# Nanobody mutations against a Dabb family protein

The target was a Dabb family protein from Eubacteriales.

Target sequence: MMITHVVFFKMKSEALGKTGNENAQELAEKFQKISEKIPGVISTETGHNYNREERFYDMCLNQKFESKEALEKYLVHPLHLKVREFVFQVIDHRIVVDYEFH

Starting nanobody, numbered sequentially along the chain: QVQLVESGGGLVQAGDSLTLSCAASGRLKDFEVFGWFRQHPGKEREFVASITRYLYVTYYADSVKGRFTISRDDVKNMVYLQMNSLKPEDTAVYYCAAFSSSPDDDDDPFGFYWGQGTQVTVSS

Backbone model:
């Protein structure tokens, strides 16, 4: 059973001396880069919300993994943990959906 | 707020074993990943080991594979690092780290926490 991992991010308006949009762009690039290096990641797609009203989330991460174990290997991987440190500095909150597929 | 307190460091000889402990003030199951990092004098912190909360999947730095084991006890709210066959190059300050699901989930405003560190010194 493969896994789809979907994350929606709400960015801080400003963090680390950069705007929310600048940090969202950097975050997307970080996820793409580590996905190329971590085994078991099938695909990584990022999207920036063209709707900019306050109630909307700012960015989506959509990843597919070979299995639940591959997702967890990704979560514990030191490259991902470094990206996670950045995430928590630049976002207000996130929501996550993980589901199985064939 | 979450606090992490490491213990179990000390001075040992090469080949000895040590167990590091990390006590968490919150519930361990509220954190997606726990990790151990270490810092050698004058260097940046480096990754040592990590463990997930659901499947208890682990990852180890190449320099410690086969010698170190990370584990967790959710009943005691403890994370452990068993260190066997210690070498002088393992000398460092060891830090426990916790990574939550989200900075806005429940009472977790940061989503990422470090302990204060515990010194491990391995003499030849």
């Amino acid at each position: 059973m493969m896994i789809t991992h979907v994350v929606f991010f709400k960015m801080k308006s400003e963090a680390l001396g950069k705007t929310g949009n600048e940090n969202a762009q950097e975050l997307a690039e970080k996820f793409q880069k580590i996905s190329e290096k971590i085994p078991g990641v099938i695909s990584t797609e990022t999207g920036h919300n063209y709707n900019r009203e306050e109630r909307f989330y700012d960015m989506c991460l959509n990843q597919k993994f070979e299995s639940k174990e591959a997702l967890e290997k990704y979560l514990v991987h030191p490259l991902h943990l470094k990206v996670r440190e950045f995430v928590f500095q630049v976002i207000d909150h996130r929501i996550v959906v993980d589901y199985e597929f064939h | 707020q979450v606090q992490l307190v490491e213990s179990g460091g000390g001075l040992v000889q090469a080949g000895d074993s040590l167990t590091l402990s990390c006590a968490a003030s919150g519930r361990l199951k509220d954190f997606e990943v726990f990790g151990w990092f270490r810092q050698h004098p004058g260097k940046e912190r480096e990754f040592v080991a990590s463990i997930t909360r659901y499947l208890y999947v682990t990852y180890y730095a190449d320099s410690v594979k086969g010698r170190f084991t990370i584990s967790r006890d959710d009943v005691k709210n403890m994370v452990y690092l068993q260190m066997n066959s210690l070498k002088p190059e393992d000398t460092a300050v060891y830090y426990c780290a916790a990574f939550s699901s989200s900075p806005d989930d429940d009472d977790d405003p940061f989503g990422f926490y470090w302990g204060q560190g515990t010194q491990v010194t391995v003499s030849s």

All structures and binding outcomes here were computed predictions, not laboratory measurements.

## 1. Y59H and S100T

The starting nanobody was the first parent. Its Y59, in CDR2, lay against target V76, H77 and P78 and hydrogen-bonded to H77, while the backbone of S100, in CDR3, bonded to target R84. With histidine and threonine in their places, predicted binding was far weaker. The variant could not be placed reliably on the target, and neither mutation could be singled out.

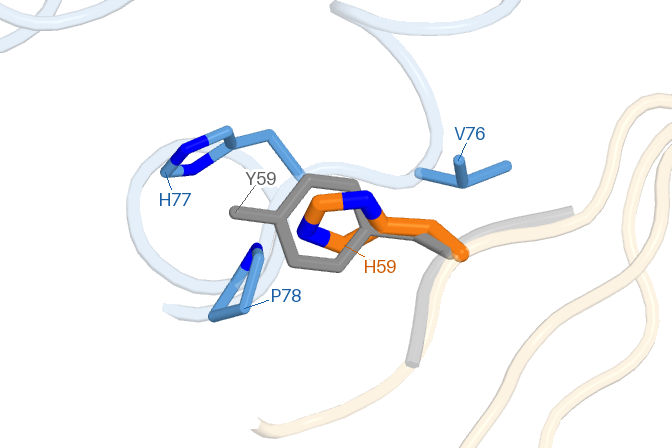
Binder Y59H, with the old side chain in gray, the new one in orange and target V76, H77 and P78 in blue. Throughout, dashed lines are the polar contacts of just the one model drawn; only those that persist from model to model count as bonds in the text.

## 2. T52I and S101L

In the parent's CDR2, T52 hydrogen-bonded to target E72 and rested against E72 and V76, while S101 in CDR3 only grazed target R94. The pair was computed to be highly unfavorable. No dependable complex emerged. Isoleucine has no hydroxyl to offer the glutamate, a plausible cost, although the larger leucine may also have contributed.

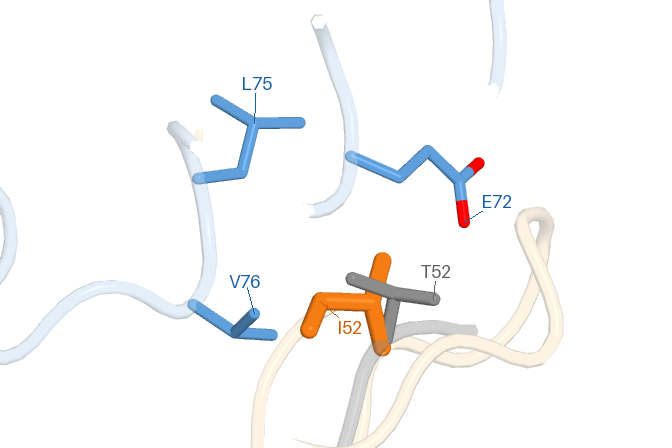
Binder T52I, overlaid on the parent's pose, with target E72, L75 and V76.

## 3. Y59R and G111A

Arginine replaced the binder tyrosine that covered target V76, H77 and P78, and alanine replaced G111, a CDR3 residue at the edge of target F88. Computed binding went down sharply. The binding geometry became uncertain, perhaps through loss of the ring or a restriction of the backbone freedom that glycine allows.

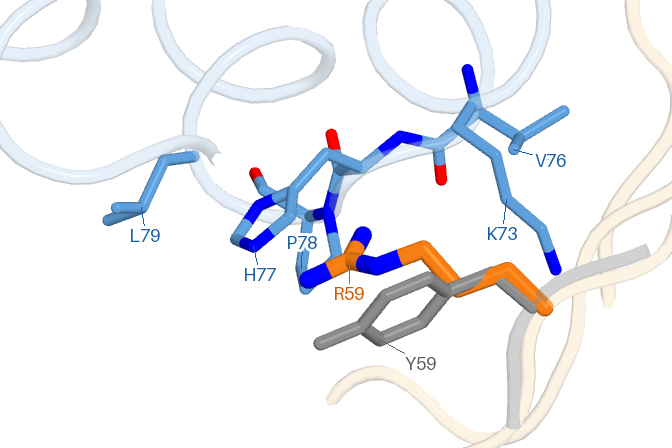
Binder Y59R, superimposed on the parent's pose, with target K73, V76, H77, P78 and L79.

## 4. Y59F

This mutation removed only the hydroxyl of binder Y59, the hydrogen-bond partner of target H77. It was predicted to be very harmful, and the nanobody had no well-defined position on the target. Since the ring remained, the starting interface probably depended on that hydrogen bond.

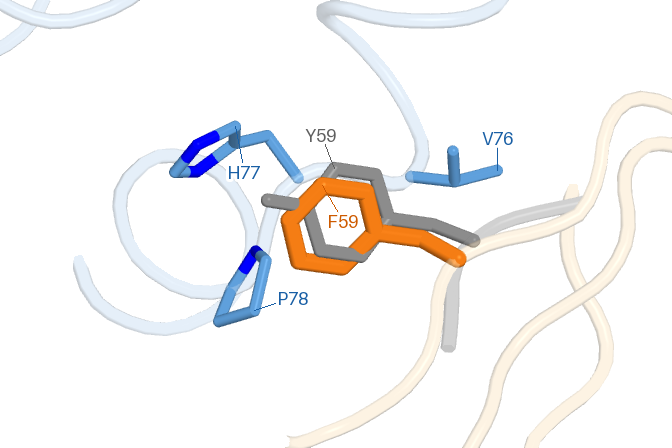
Binder Y59F beside target V76, H77 and P78.

## 5. Y59Q

Glutamine put a flexible amide where binder Y59 had met target V76, H77 and P78. Predicted binding was much weaker than the parent's. There was no trustworthy structure to inspect, but a polar group alone seemed unable to stand in for tyrosine.

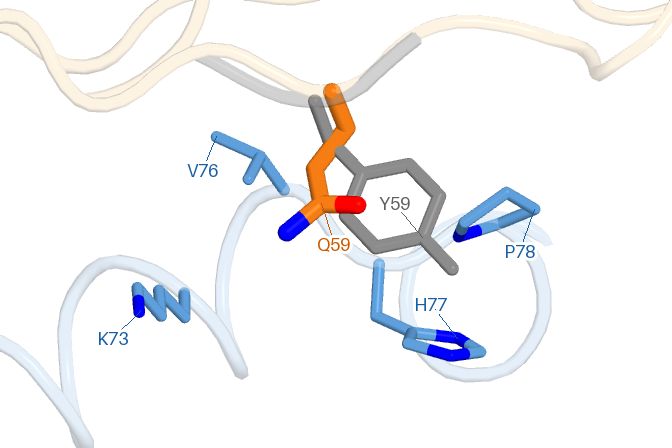
Binder Y59Q with target K73, V76, H77 and P78.

## 6. F99I

The binder's F99, in CDR3, lay against target helix residues L81 and R84. Changing it to isoleucine was predicted to be helpful, and this variant became the parent. I99 contacted target F88 instead, as did binder F110 and F112, and F110 also reached target I91. The smaller side chain probably let CDR3 gather into a hydrophobic cluster around F88.

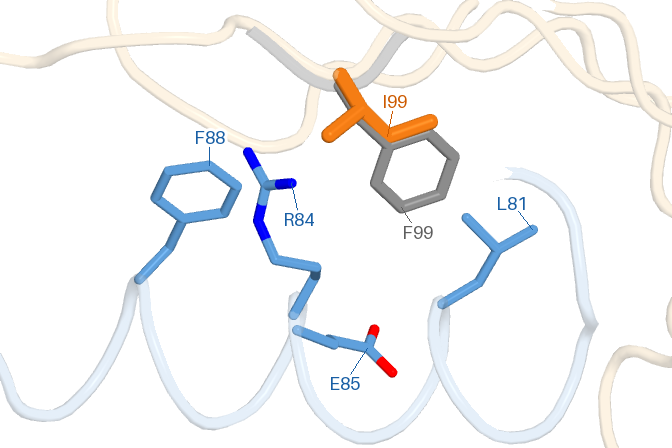
Binder F99I among target L81, R84, E85 and F88.

## 7. L55Y

L55, in the parent's CDR2, touched target K68, E69 and E72, and its backbone hydrogen-bonded to E72. With tyrosine there, computed binding went down steeply. The new residue still leaned on E72 but lost the other contacts, including the backbone bond. The bulky ring may have shifted the loop against the target helix.

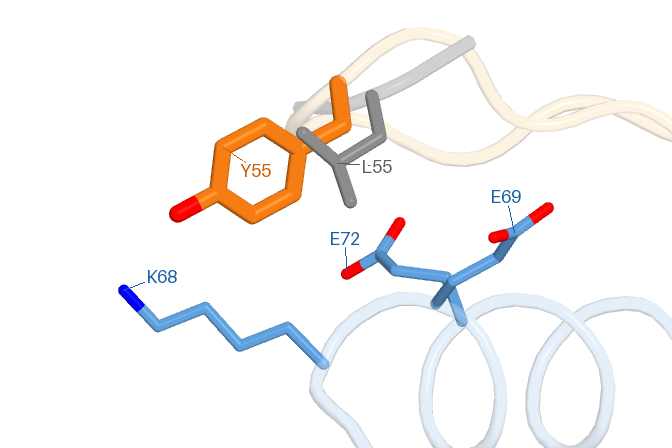
Binder L55Y near target K68, E69 and E72.

## 8. L55Y, Y59N and S101T

These mutations changed binder L55, beside target K68, E69 and E72; Y59, over target V76 to P78; and S101, whose backbone bonded to target R94 in this parent. Together they were computed to be very unfavorable. The complex was too uncertain to interpret. L55Y had done major damage alone, so the result said little about the other two.

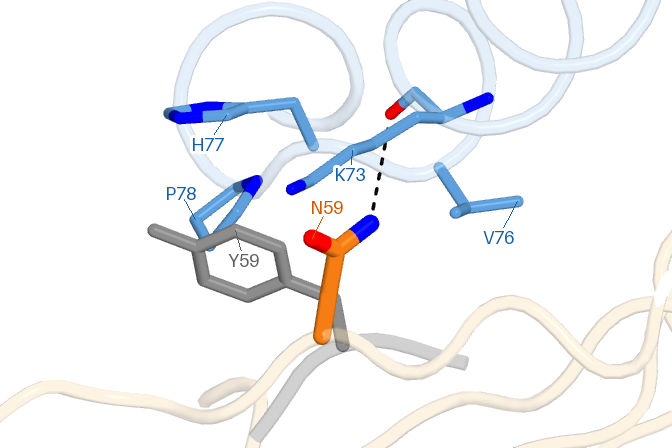
Binder Y59N with target K73, V76, H77 and P78.

## 9. Y54F and S100L

Binder Y54, in CDR2, only brushed target E72, whereas S100 held target R84 through a backbone hydrogen bond. Predicted binding was weaker for this variant. F54 remained peripheral, and L100 lost the bond, although binder I99 gained contact with R84. Leucine may have displaced the CDR3 backbone, but it was not tested alone.

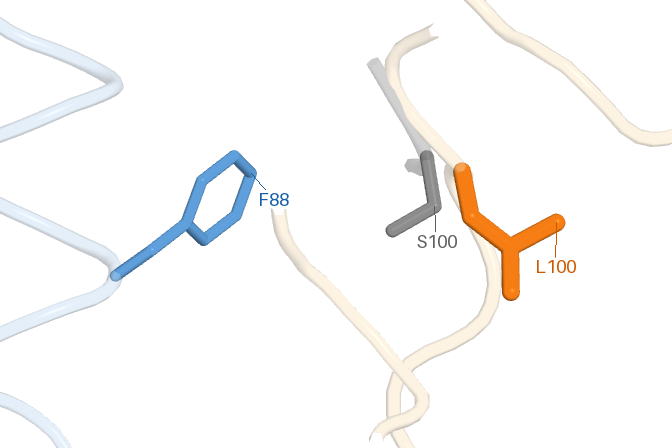
Binder S100L with target F88.

## 10. Y54L and D104E

Both binder residues sat at the rim of the interface, Y54 near target E72 and D104, in CDR3, near target Y57, R94 and I95. Computed binding went up, and both mutations joined F99I in the parent. L54 still only skimmed E72, E104 made no consistent contact, and E32 in the binder's CDR1 lost its contact with target L75. These contacts did not explain the gain.

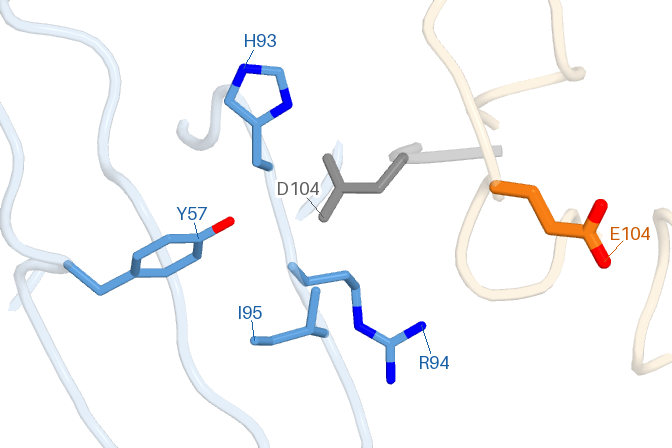
Binder D104E with target Y57, H93, R94 and I95.

## 11. I99H and S101K

The parent's I99 rested on target F88, and S101 lay just within reach of target R94. Substituting histidine and lysine was predicted to be severely harmful. No reliable arrangement was found. A polar ring might have disturbed the hydrophobic cluster, and lysine might have been repelled by the target's arginine.

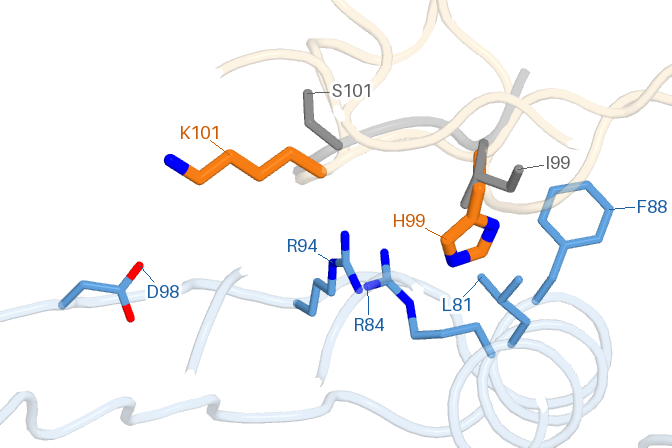
Binder I99H and S101K with target L81, R84, F88, R94 and D98.

## 12. L54H and I99W

Histidine replaced binder L54, at the fringe of target E72, and tryptophan replaced I99, against target F88. Predicted binding was far weaker, with the nanobody's placement unresolved. Tryptophan may have been too large for a site where isoleucine had outperformed phenylalanine, though L54H could have shared the blame.

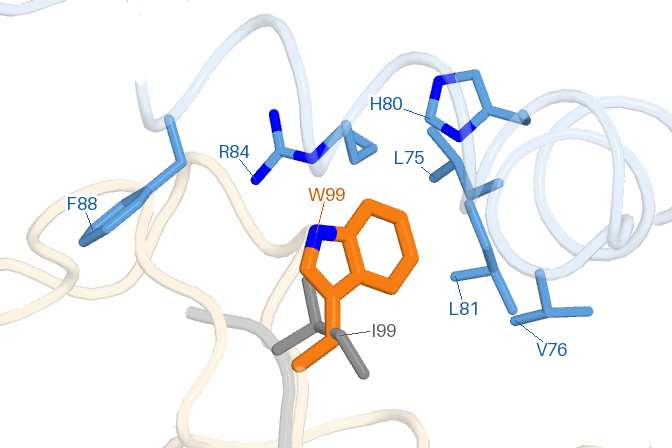
Binder I99W with target L75, V76, H80, L81, R84 and F88.

## 13. L54P and F110M

Binder L54 had only marginal contact with target E72, while F110, in CDR3, covered target F88 and I91. The combination was computed to be strongly unfavorable. It yielded no credible binding mode. Proline restricts the backbone and could have distorted CDR2, but this variant did not separate its effect from methionine's.

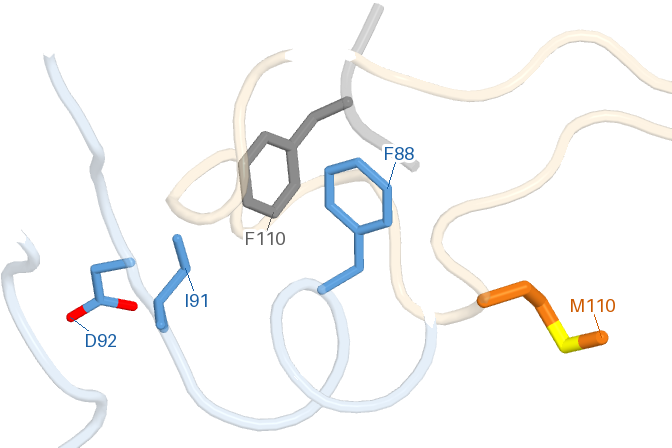
Binder F110M, overlaid on the parent's pose, with target F88, I91 and D92.

## 14. S101T and F110V

Threonine replaced binder S101, which grazed target R94, and valine replaced F110, which spanned target F88 and I91. Computed binding went down. T101 stayed at the margin of R94, and V110 kept F88 but lost I91. Valine was probably too short to cover both, although a cost from threonine could not be excluded.

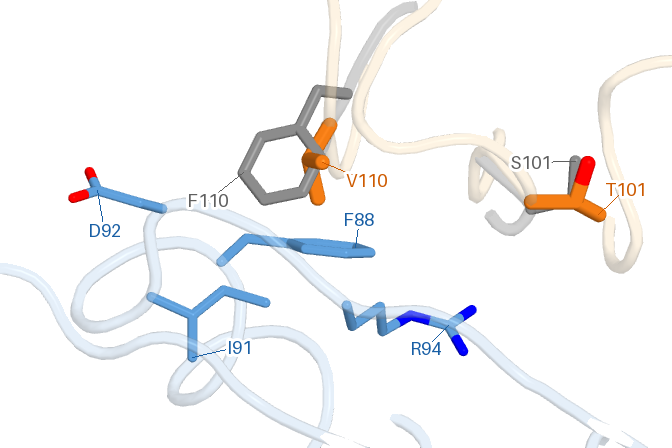
Binder F110V and S101T with target F88, I91, D92 and R94.

## 15. V57A, S102G and F110M

In the parent's CDR2, V57 touched target E72 and K73. In CDR3, S102 brushed target R94 and V96, and F110 lay on target F88 and I91. Predicted binding was stronger, and all three mutations were carried forward.

M110 kept both contacts and added target D92. Binder S101 formed a backbone hydrogen bond to target R94, P103 bonded to R94 backbone to backbone, and E104 settled against target I95. G102 itself made only faint contacts, while binder A57 lost target K73 and L55 lost target K68. The flexibility of glycine and methionine may have let CDR3 line up with the target strand, but no single mutation could be credited.

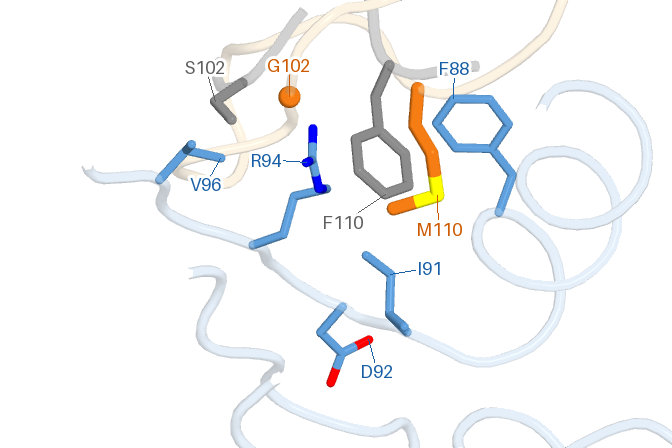
Binder F110M and S102G with target F88, I91, D92, R94 and V96.

## 16. Y59F

Binder Y59 still lay on target V76, H77 and P78 and hydrogen-bonded to H77. Removing its hydroxyl from this parent was predicted to be harmless, with no clear gain, so tyrosine was kept. F59 lost the bond but touched the same residues, and binder A57 picked up target K73. The contrast with variant 4 suggested that a broader CDR3 interface had made the bond dispensable.

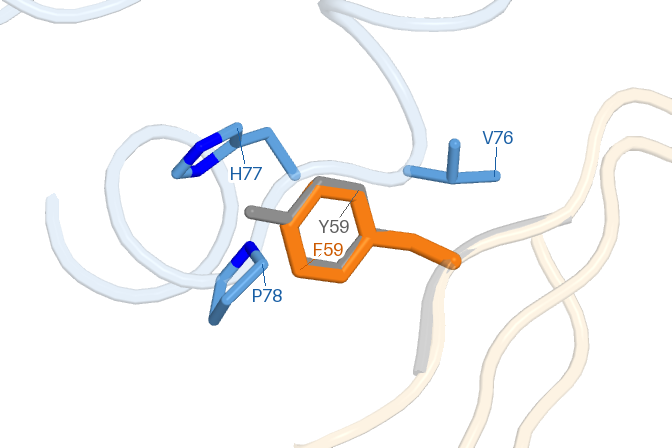
Binder Y59F beside target V76, H77 and P78.

## 17. L55Y

In this parent, L55 rested on target E72 and bonded to it through the backbone. Tyrosine was computed to be highly unfavorable, and the complex could not be modelled with confidence. As in variant 7, the ring seemed to fit poorly, even with the changes since made elsewhere.

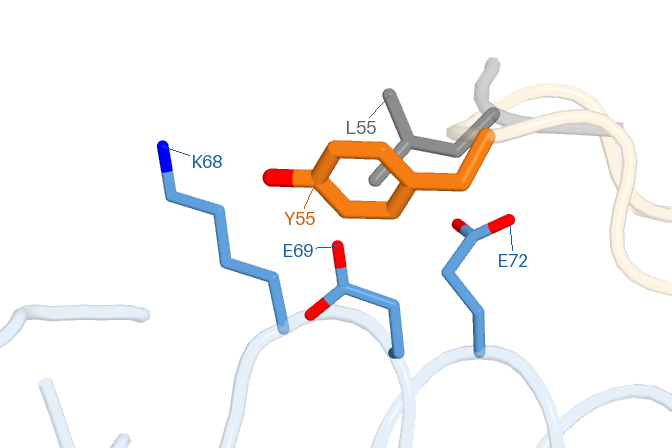
Binder L55Y, superimposed on the parent's pose, with target K68, E69 and E72.

## 18. L55I and P103I

Both binder residues made backbone hydrogen bonds, L55 to target E72 and P103 to the backbone of target R94. With isoleucine at both sites, predicted binding was much weaker. Both bonds disappeared, as did one from binder D106 to target H93, though I55 still touched E72. Binder E104 moved from target I95 to H93, and E32 regained target L75. Branching close to the backbone and the loss of proline's rigidity may each have reshaped a loop.

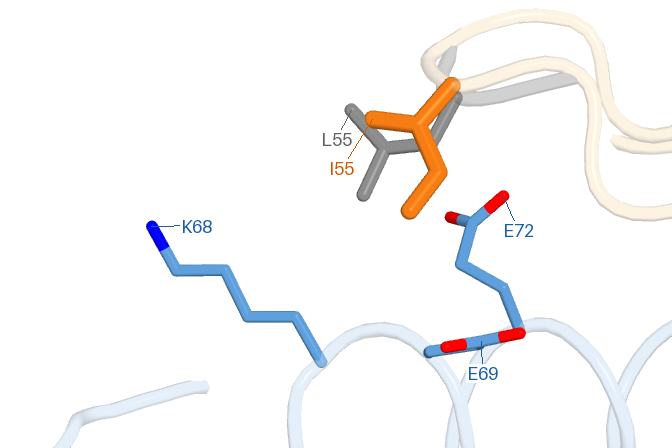
Binder L55I with target K68, E69 and E72.

## 19. T58Y

Binder T58, in CDR2, hydrogen-bonded to target K73 through its backbone. Computed binding was essentially unchanged by tyrosine, and the parent was retained. Y58 kept the bond, and binder D106 gained a backbone bond to target H93. The side chain probably mattered little because the main chain made the contact.

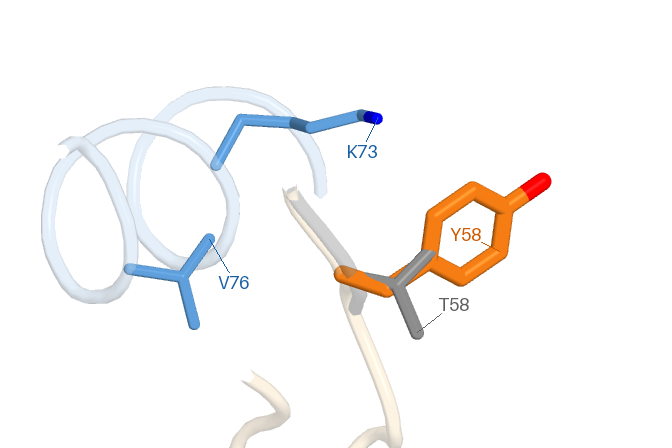
Binder T58Y with target K73 and V76.

## What the predictions favored

The best design was variant 15, carrying Y54L, V57A, F99I, S102G, D104E and F110M. Its predicted binding was far stronger than the starting nanobody's, and its interface was modelled with confidence.

Final sequence: QVQLVESGGGLVQAGDSLTLSCAASGRLKDFEVFGWFRQHPGKEREFVASITRLLYATYYADSVKGRFTISRDDVKNMVYLQMNSLKPEDTAVYYCAAISSGPEDDDDPMGFYWGQGTQVTVSS

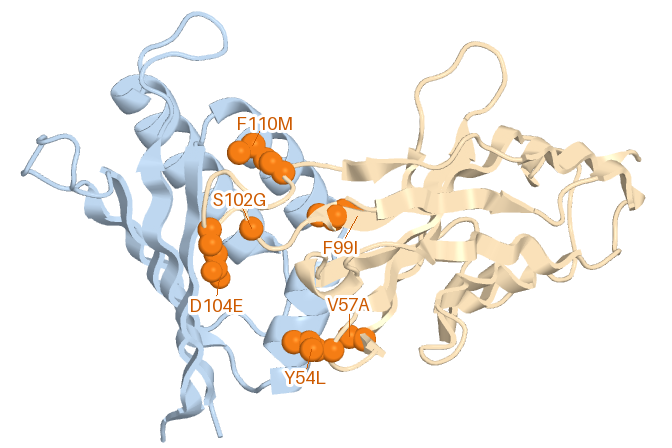
The final complex, with the target in pale blue, the binder in pale orange and the side chains that differ from the start as orange spheres.

Along the target's E72 to P78 stretch, the predictions favored keeping three CDR2 residues: T52 with its hydroxyl, L55 with its backbone bond, and aromatic Y59, where phenylalanine was tolerated only in the improved design. Binder V33 and F47 supplied nearby hydrophobic contacts and E32 a salt bridge to target R84, though none of these was varied.

Around target F88 and I91, they favored a hydrophobic CDR3 cluster, with compact isoleucine at 99, a long side chain such as methionine at 110, and the unchanged F112. Serines at binder 100 and 101, followed by glycine and proline, suited the backbone bonds to target R84 and R94.

The clearest thing to avoid was tyrosine at binder 55, along with nonaromatic residues at 59. Histidine or tryptophan at 99, valine at 110, proline at 54 and replacements of T52, S100, S101 or P103 also accompanied weaker predicted binding, but each was tried only alongside other mutations.